# A nanobody against molybdopterin oxidoreductase

Our starting design is a 112-residue nanobody that sits against a patch made mostly of β-strands on a molybdopterin oxidoreductase from the Terrabacteria group. Every structure and effect on binding described here comes from computation, not experiment.

Target: MGEGTPVLLQTIVEFEGKGFFNPQMLDLRYVVPANRTTGMLYFRAGSTISSLVNVSILRNGQVLRYFPVAADSAIHVSLAIVEEHPAGTVLDVCVAGEGSGLLILDLGYLEV

Starting design: EVQLVESGGGLVQAGGSLRLSCVASGITIEDEVMAWYRQPPGNERDWVATIINDLTFYADSVKGRFTVSRDNAKNTLYLQMNSLEPEDTATYYCWDLFDDIWGQGTLVTVSS

In silico complex, binder last:
């Protein structure tokens, strides 16, 4: 039985939307280390943007999940045990929306 | 139980100043993402300011006139409002973003 290693990624984004269909890549790339498997434990987001934003998790360049965040709202989604990502998997975060404001992101991963 | 209570609203003439307070109980606000919002009569709530640790962020309409701060010893969030204009008339709310707790609001009326 291997021990899990938590990996926590957090950022504050002064977001300027370019349109709901024009997603912007964030500097939150995570690559699953060699000889490891990683699961996403949770996703938290808070938004002061006055319109819907869509936060996307990309796996190897393809959309894995959407996390829509309503105007002036926060979400917290527990994802433990749902997804396992093998070594070398690249996970990215994109955001799309019309409005501007703050987006606070907090992502937790577990490497096993 | 977490509770936020705003105070300091009132009637003020254009060009005047007010300081709003938001007293928190049941939680320590030092590590929280805290925000001020306002709801003009008959309109939707608008974001005003956010404080994250020592960082402050403002809506364009209030930059240079409003200052958000907190006093951790008093567990209180403040909004200093200077150079008030009639369009600043609104009910002002404080928000603990990730706990999704709102205060009851305090009314600010700015007469011309």

Numbering runs sequentially along each chain, without an antibody scheme. From the binder's CDR2 loop, T50, I52 and F57 together cover the target's hydrophobic I12, L102 and I104, with F57 also reaching target E14. In CDR3, L97 rests on target G46, while F98 spreads over target R44, A45, G46, A74 and I104. Binder W95 lies against target D72 and S73. The framework takes part too: its Y37 hydrogen-bonds to target D72, and its W47 leans on target T48 and L102.

Each step edits the working design, meaning the best so far, and edits carry forward only if they improve on it.

## The CDR loops and the strand face

Step 1. Gain, loss or no change from F57I/F98S?

Result: a predicted loss. Binder F57 covers target I12, E14 and L102, and binder F98 covers the patch around target A45. With both rings gone, the variant has no reliable placement on the target. Lost hydrophobic surface is a plausible cause, but we cannot divide the blame between the edits.

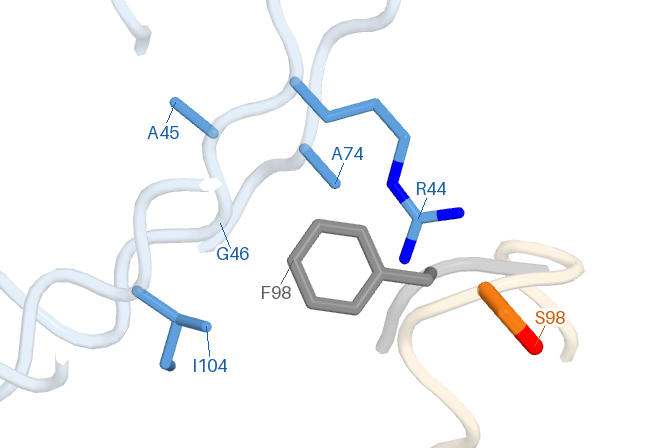
F98S laid onto the earlier pose, with the old side chain gray, the new one orange, and target R44, A45, G46, A74 and I104 blue. These views use one predicted model apiece and draw its polar contacts as dashes; the discussion ignores those that don't recur across predictions.

Step 2. What is E32D/V33I/D99N likely to do to binding?

Result: it is predicted to diminish it. Binder V33 only grazes target I104, and neither E32 nor D99 of the binder keeps a regular contact. The edits are chemically modest, although one removes a charge, yet the pose becomes uncertain. The contacts do not explain why.

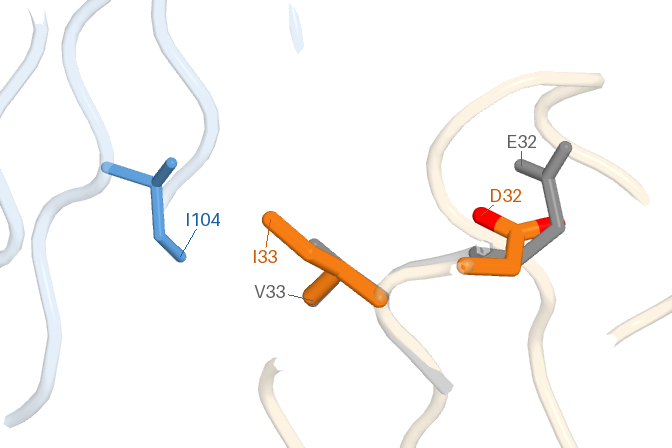
V33I and E32D laid onto the earlier pose, with target I104.

Step 3. With F57V/L97Y, is binding tightened or loosened?

Result: loosened, according to the prediction. Valine offers less surface than phenylalanine to target I12, E14 and L102, while tyrosine brings a large ring to where leucine meets target G46. Either could disturb the fit, and there is no dependable pose to tell us which does.

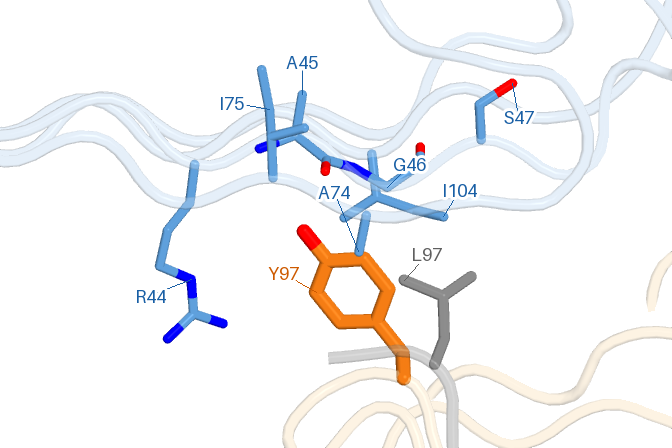
L97Y laid onto the earlier pose, among target residues including G46, S47, A74 and I104.

Step 4. Should we worry about what F98L does to binding?

Result: yes, in this design binding is predicted to worsen. Leucine keeps the position hydrophobic but lacks the flat ring that spans target R44 through G46, A74 and I104, and no clear pose emerges. With the starting neighbors around it, position 98 seems to need more than hydrophobicity.

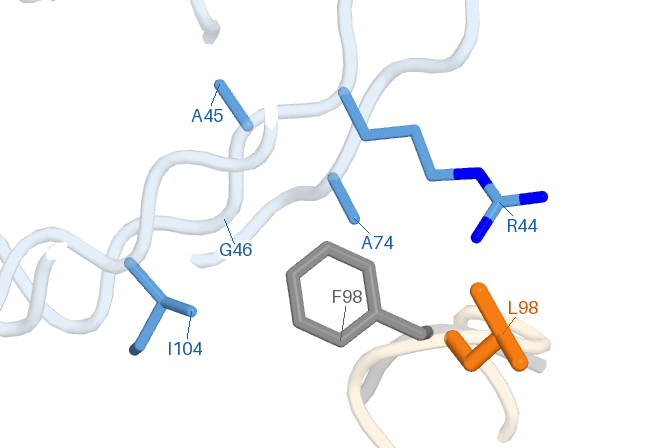
F98L beside target R44, A45, G46, A74 and I104.

Step 5. Is W95S expected to enhance or reduce affinity?

Result: it is expected to reduce it. Binder W95 lays its broad indole against target D72 and S73, and the serine variant cannot be placed with confidence. A small polar residue might seem to suit those polar partners, but the tryptophan's bulk probably matters more.

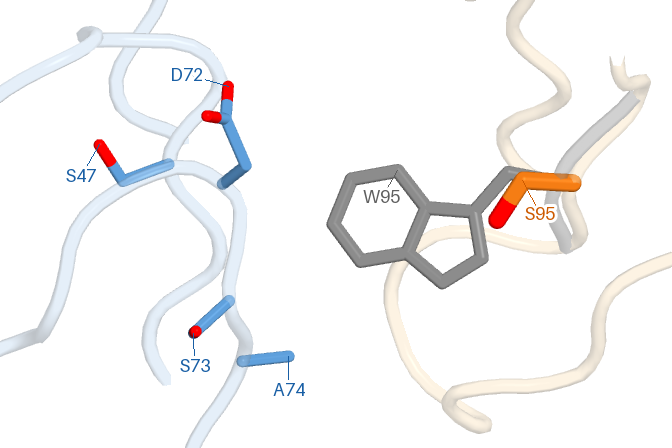
W95S laid onto the earlier pose, near target S47, D72, S73 and A74.

Step 6. Does T50A/F57I/L97F bring a gain, a loss or no change?

Result: a computed loss. The first two edits shrink side chains that touch target L102, and the third puts a ring by target G46. The new contacts are uncertain. As in step 3, a ring leaves position 57 while another arrives at 97, so their effects remain entangled.

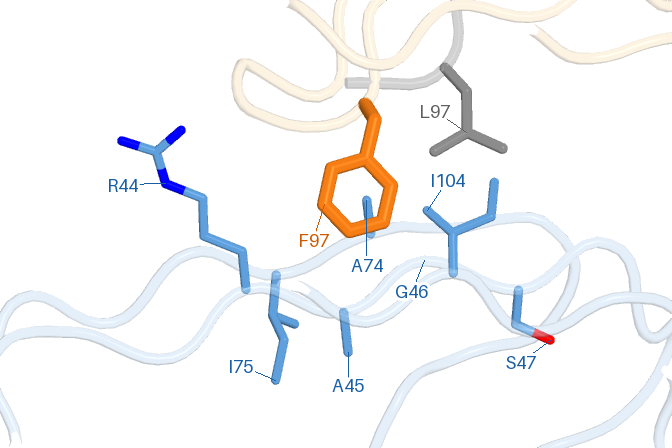
L97F with target residues including G46, S47, A74 and I104.

## The CDR2 side

Step 7. What is the likely effect of L55I on binding?

Result: modelled binding is diminished. Binder L55 just brushes target I12, yet its isomer leaves the pose unresolved. Isoleucine branches closer to the backbone and might alter the loop's shape, but so light a contact offers no explanation itself.

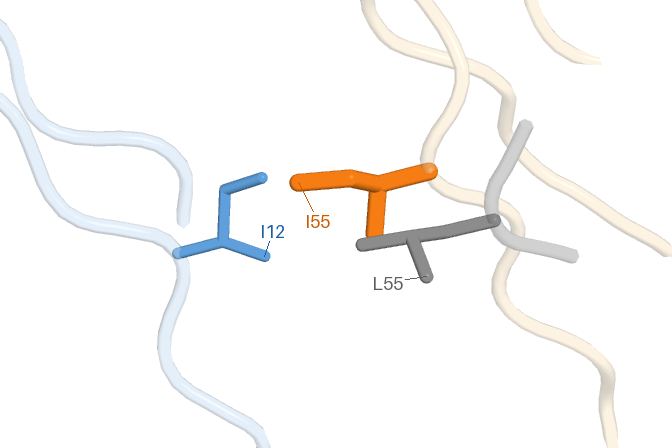
L55I beside target I12.

Step 8. Does T50S tighten or loosen binding?

Result: it is predicted to loosen it. Binder T50 sits against target L102. Serine keeps the hydroxyl and drops the methyl group, and the nanobody no longer finds a well-defined position. We can infer that the methyl is useful against this leucine.

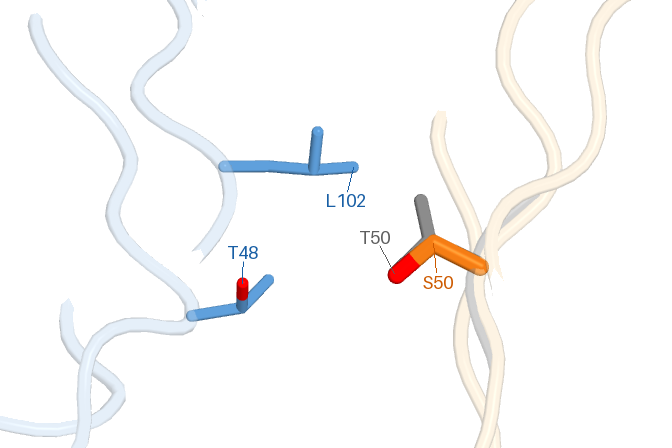
T50S laid onto the earlier pose, with target T48 and L102.

Step 9. Is T50I any cause for concern?

Result: yes, binding is expected to suffer. Isoleucine should suit target L102 chemically, but this variant also lacks a trustworthy pose. Taken with serine, it suggests a space that fits something close to threonine's size.

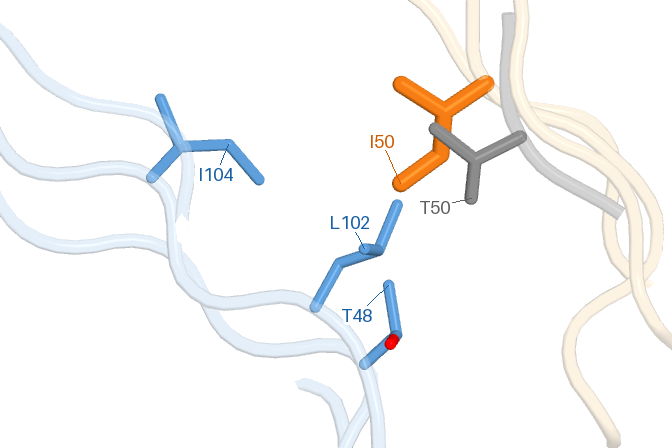
T50I near target T48, L102 and I104.

## CDR3 and its neighboring loops

Step 10. Should we expect F98M to raise or lower affinity?

Result: the expectation is lower affinity. Methionine is hydrophobic but flexible, and may not reproduce the ring's fit over target R44, A45 and G46. That remains an inference, since its own contacts cannot be assigned.

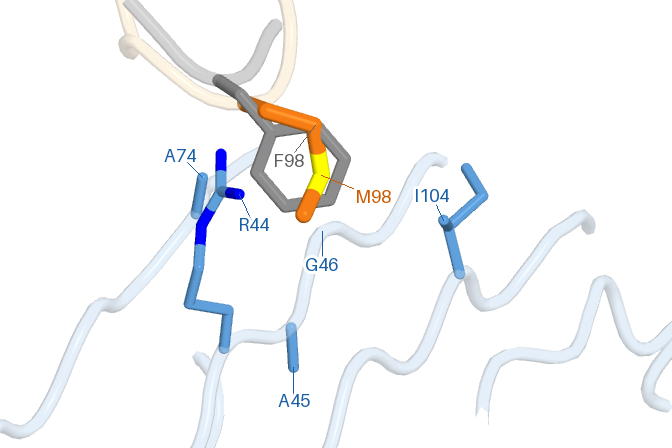
F98M beside target R44, A45, G46, A74 and I104.

Step 11. Gain, loss or no change from L55V/F98T?

Result: a predicted loss, so the working design is still the starting one. Valine shortens a side chain that skims target I12, and threonine puts a small, partly polar group where the ring meets target A45 and I104. The pose is doubtful, and either edit could be responsible.

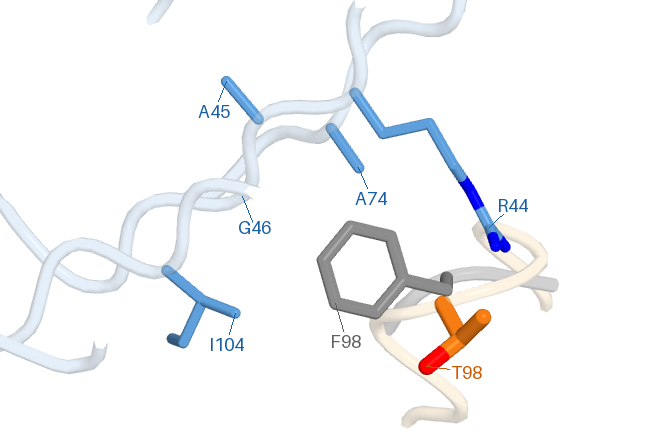
F98T beside target R44, A45, G46, A74 and I104.

Step 12. What is I52F/L97I likely to do to binding?

Result: it is predicted to enhance it, and both edits enter the working design. Where binder I52 touches target I12 and I104, F52 concentrates on I12. Binder I97 gives up leucine's packing on target G46 for glancing contact with G46, A74 and I104. Meanwhile binder V33 settles against target I104. A broader hydrophobic face on target I12 may help, but this step does not separate the edits.

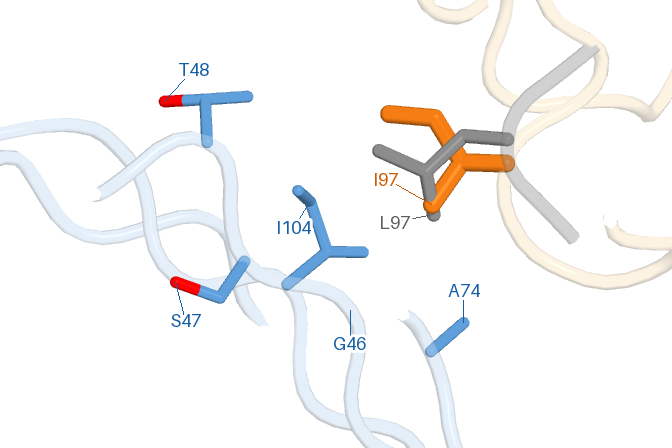
L97I among target G46, S47, T48, A74 and I104.

Step 13. With V33A/N53G/F98L, is binding tightened or loosened?

Result: tightened, as modelled, and all three edits carry forward. Binder A33 retains target I104, and position 53 has no lasting contact before or after. Binder L98 keeps target R44, A45 and I104 but lets go of G46. Binder I97 now presses on target G46 and I104, and binder D99 forms a salt bridge with target R44.

Recall that F98L alone loses in step 4. Here it has different neighbors, and smaller side chains may let CDR3 seat differently. Alternatively, the accompanying edits may supply the gain.

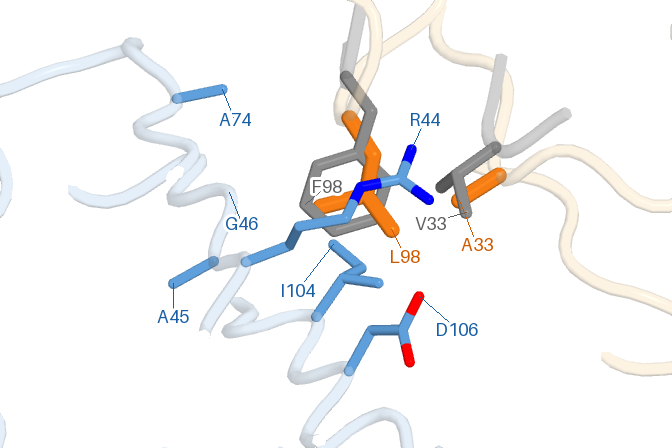
F98L and V33A with target R44, A45, G46, A74, I104 and D106.

## Around target L102 and I12

Step 14. Should we worry about what T50V does to binding?

Result: no, it is predicted to improve it, and V50 joins the working design. Valine has nearly threonine's shape, with a methyl replacing the hydroxyl, and it still meets target L102. A nonpolar group of the same size plausibly suits that leucine, with serine too small and isoleucine too large, though those were tested in the starting design. The gain comes even as binder D46 moves near target D72, a potentially repulsive pairing of negative charges.

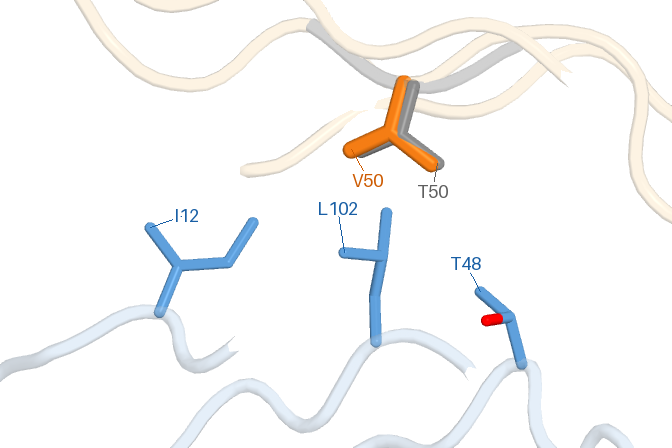
T50V near target I12, T48 and L102.

Step 15. Is F52N expected to enhance or reduce affinity?

Result: it is expected to reduce it. In the working design, binder F52 now lies across target T11 and I12, whereas asparagine hardly reaches I12. A short polar amide is probably poor cover for this hydrophobic spot, and F52 stays.

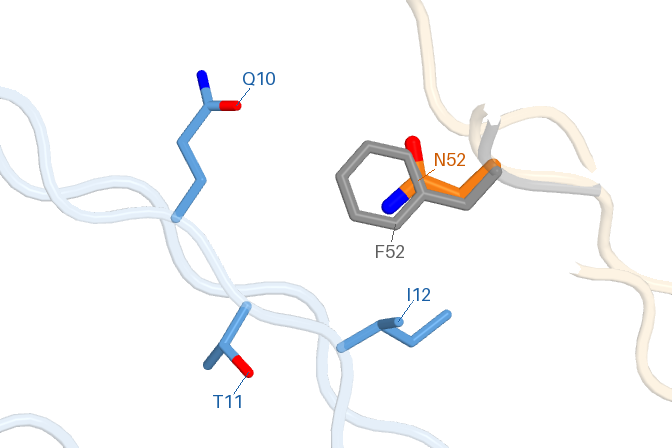
F52N beside target Q10, T11 and I12.

## Around target R44 and I104

Step 16. Does F52V/L98F bring a gain, a loss or no change?

Result: a computed loss. Binder V52 holds target I12 and picks up I104 but loses T11. Binder F98 keeps target R44, A45 and I104 but loses D106. Elsewhere, binder A33 parts from target I104, and binder F57 from target E14. Binder D46 also moves away from target D72, but any relief of repulsion apparently fails to offset the lost packing.

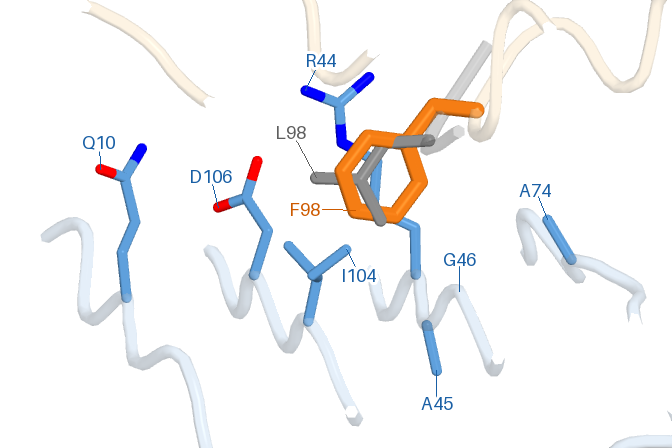
L98F among target residues including R44, A45, I104 and D106.

Step 17. What is L98I likely to do to binding?

Result: it is predicted to diminish it greatly. Isoleucine still meets target R44, A45 and I104, and even adds a backbone hydrogen bond to target H76, but contact with target D106 disappears. Branching nearer the backbone may shift the loop, although the contacts alone hardly account for so large a drop. L98 stays.

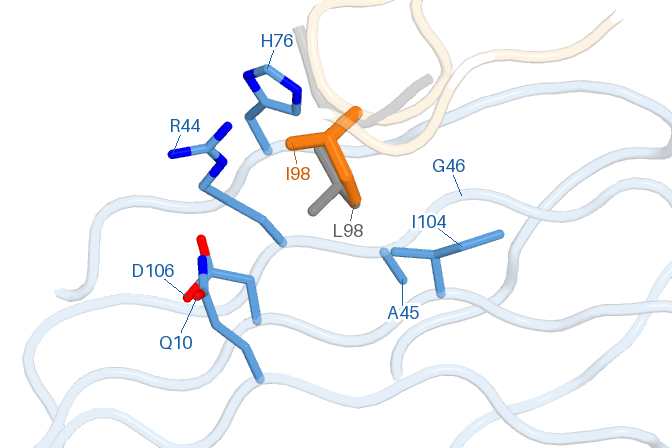
L98I among target residues including R44, A45, H76, I104 and D106.

Step 18. With A33V/F52V/L98F, is binding tightened or loosened?

Result: much loosened, by the prediction. Binder V33 has no steady hold where A33 meets target I104, V52 keeps only target I12, and F98 exchanges target D106 for G46. Binder F57 loses target E14, binder I97 loses target I104, and binder D46 again separates from target D72. This is step 16 plus A33V, and the loss is larger, which suggests that alanine fits better at 33, at least alongside V52 and F98.

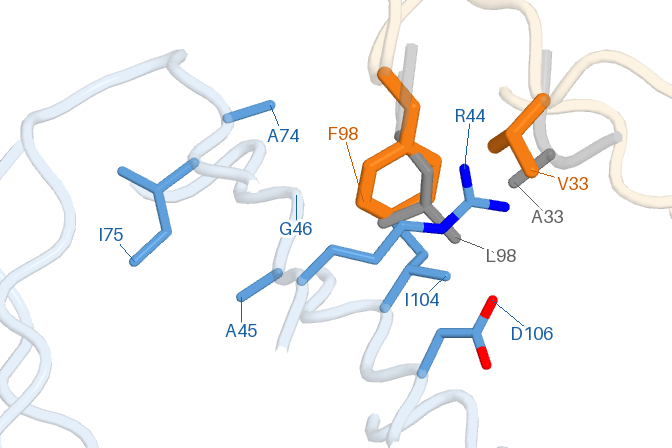
L98F and A33V with target residues including R44, A45, G46, I104 and D106.

## The whole interface

The best design overall comes from step 14 and carries V33A/T50V/I52F/N53G/L97I/F98L. It is predicted to bind far better than the starting design, and its interface is modelled with confidence.

Final design: EVQLVESGGGLVQAGGSLRLSCVASGITIEDEAMAWYRQPPGNERDWVAVIFGDLTFYADSVKGRFTVSRDNAKNTLYLQMNSLEPEDTATYYCWDILDDIWGQGTLVTVSS

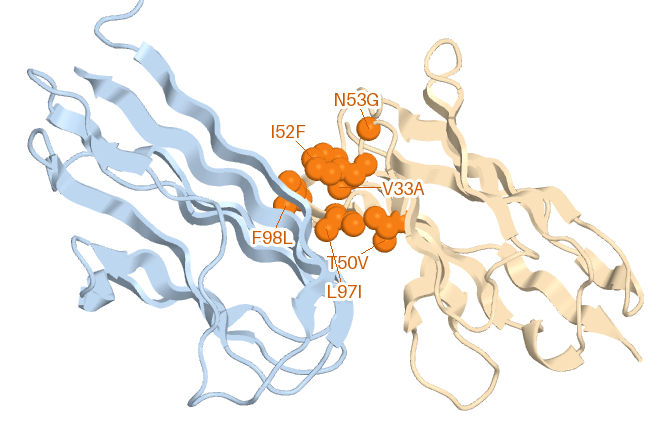
The final complex, with the target pale blue, the binder pale orange and the side chains that differ from the start shown as orange spheres.

## What this target wants from a binder

The predictions favor closely fitted hydrophobic cover for target I12, L102 and I104. On the binder, that means an aromatic ring at 52, a compact valine at 50 and a small alanine at 33. Binder F57 is worth retaining, though it is never edited alone.

In CDR3, they favor I97 against target G46 and I104, with L98 reaching target R44, A45, I104 and D106. In that arrangement, the binder's acidic D99 pairs with target R44 and its D100 rests on target A74. The bulky W95 is favored beside target D72 and S73. Framework Y37 and W47 make the same contacts in the starting and final designs, but no step tests them.

The predictions disfavor asparagine at binder position 52, serine at 95, serine or isoleucine at 50, and isoleucine at 55 or, especially, at 98. They also caution against judging a side chain apart from its neighbors: leucine at 98 loses in the starting design, yet belongs to the best one.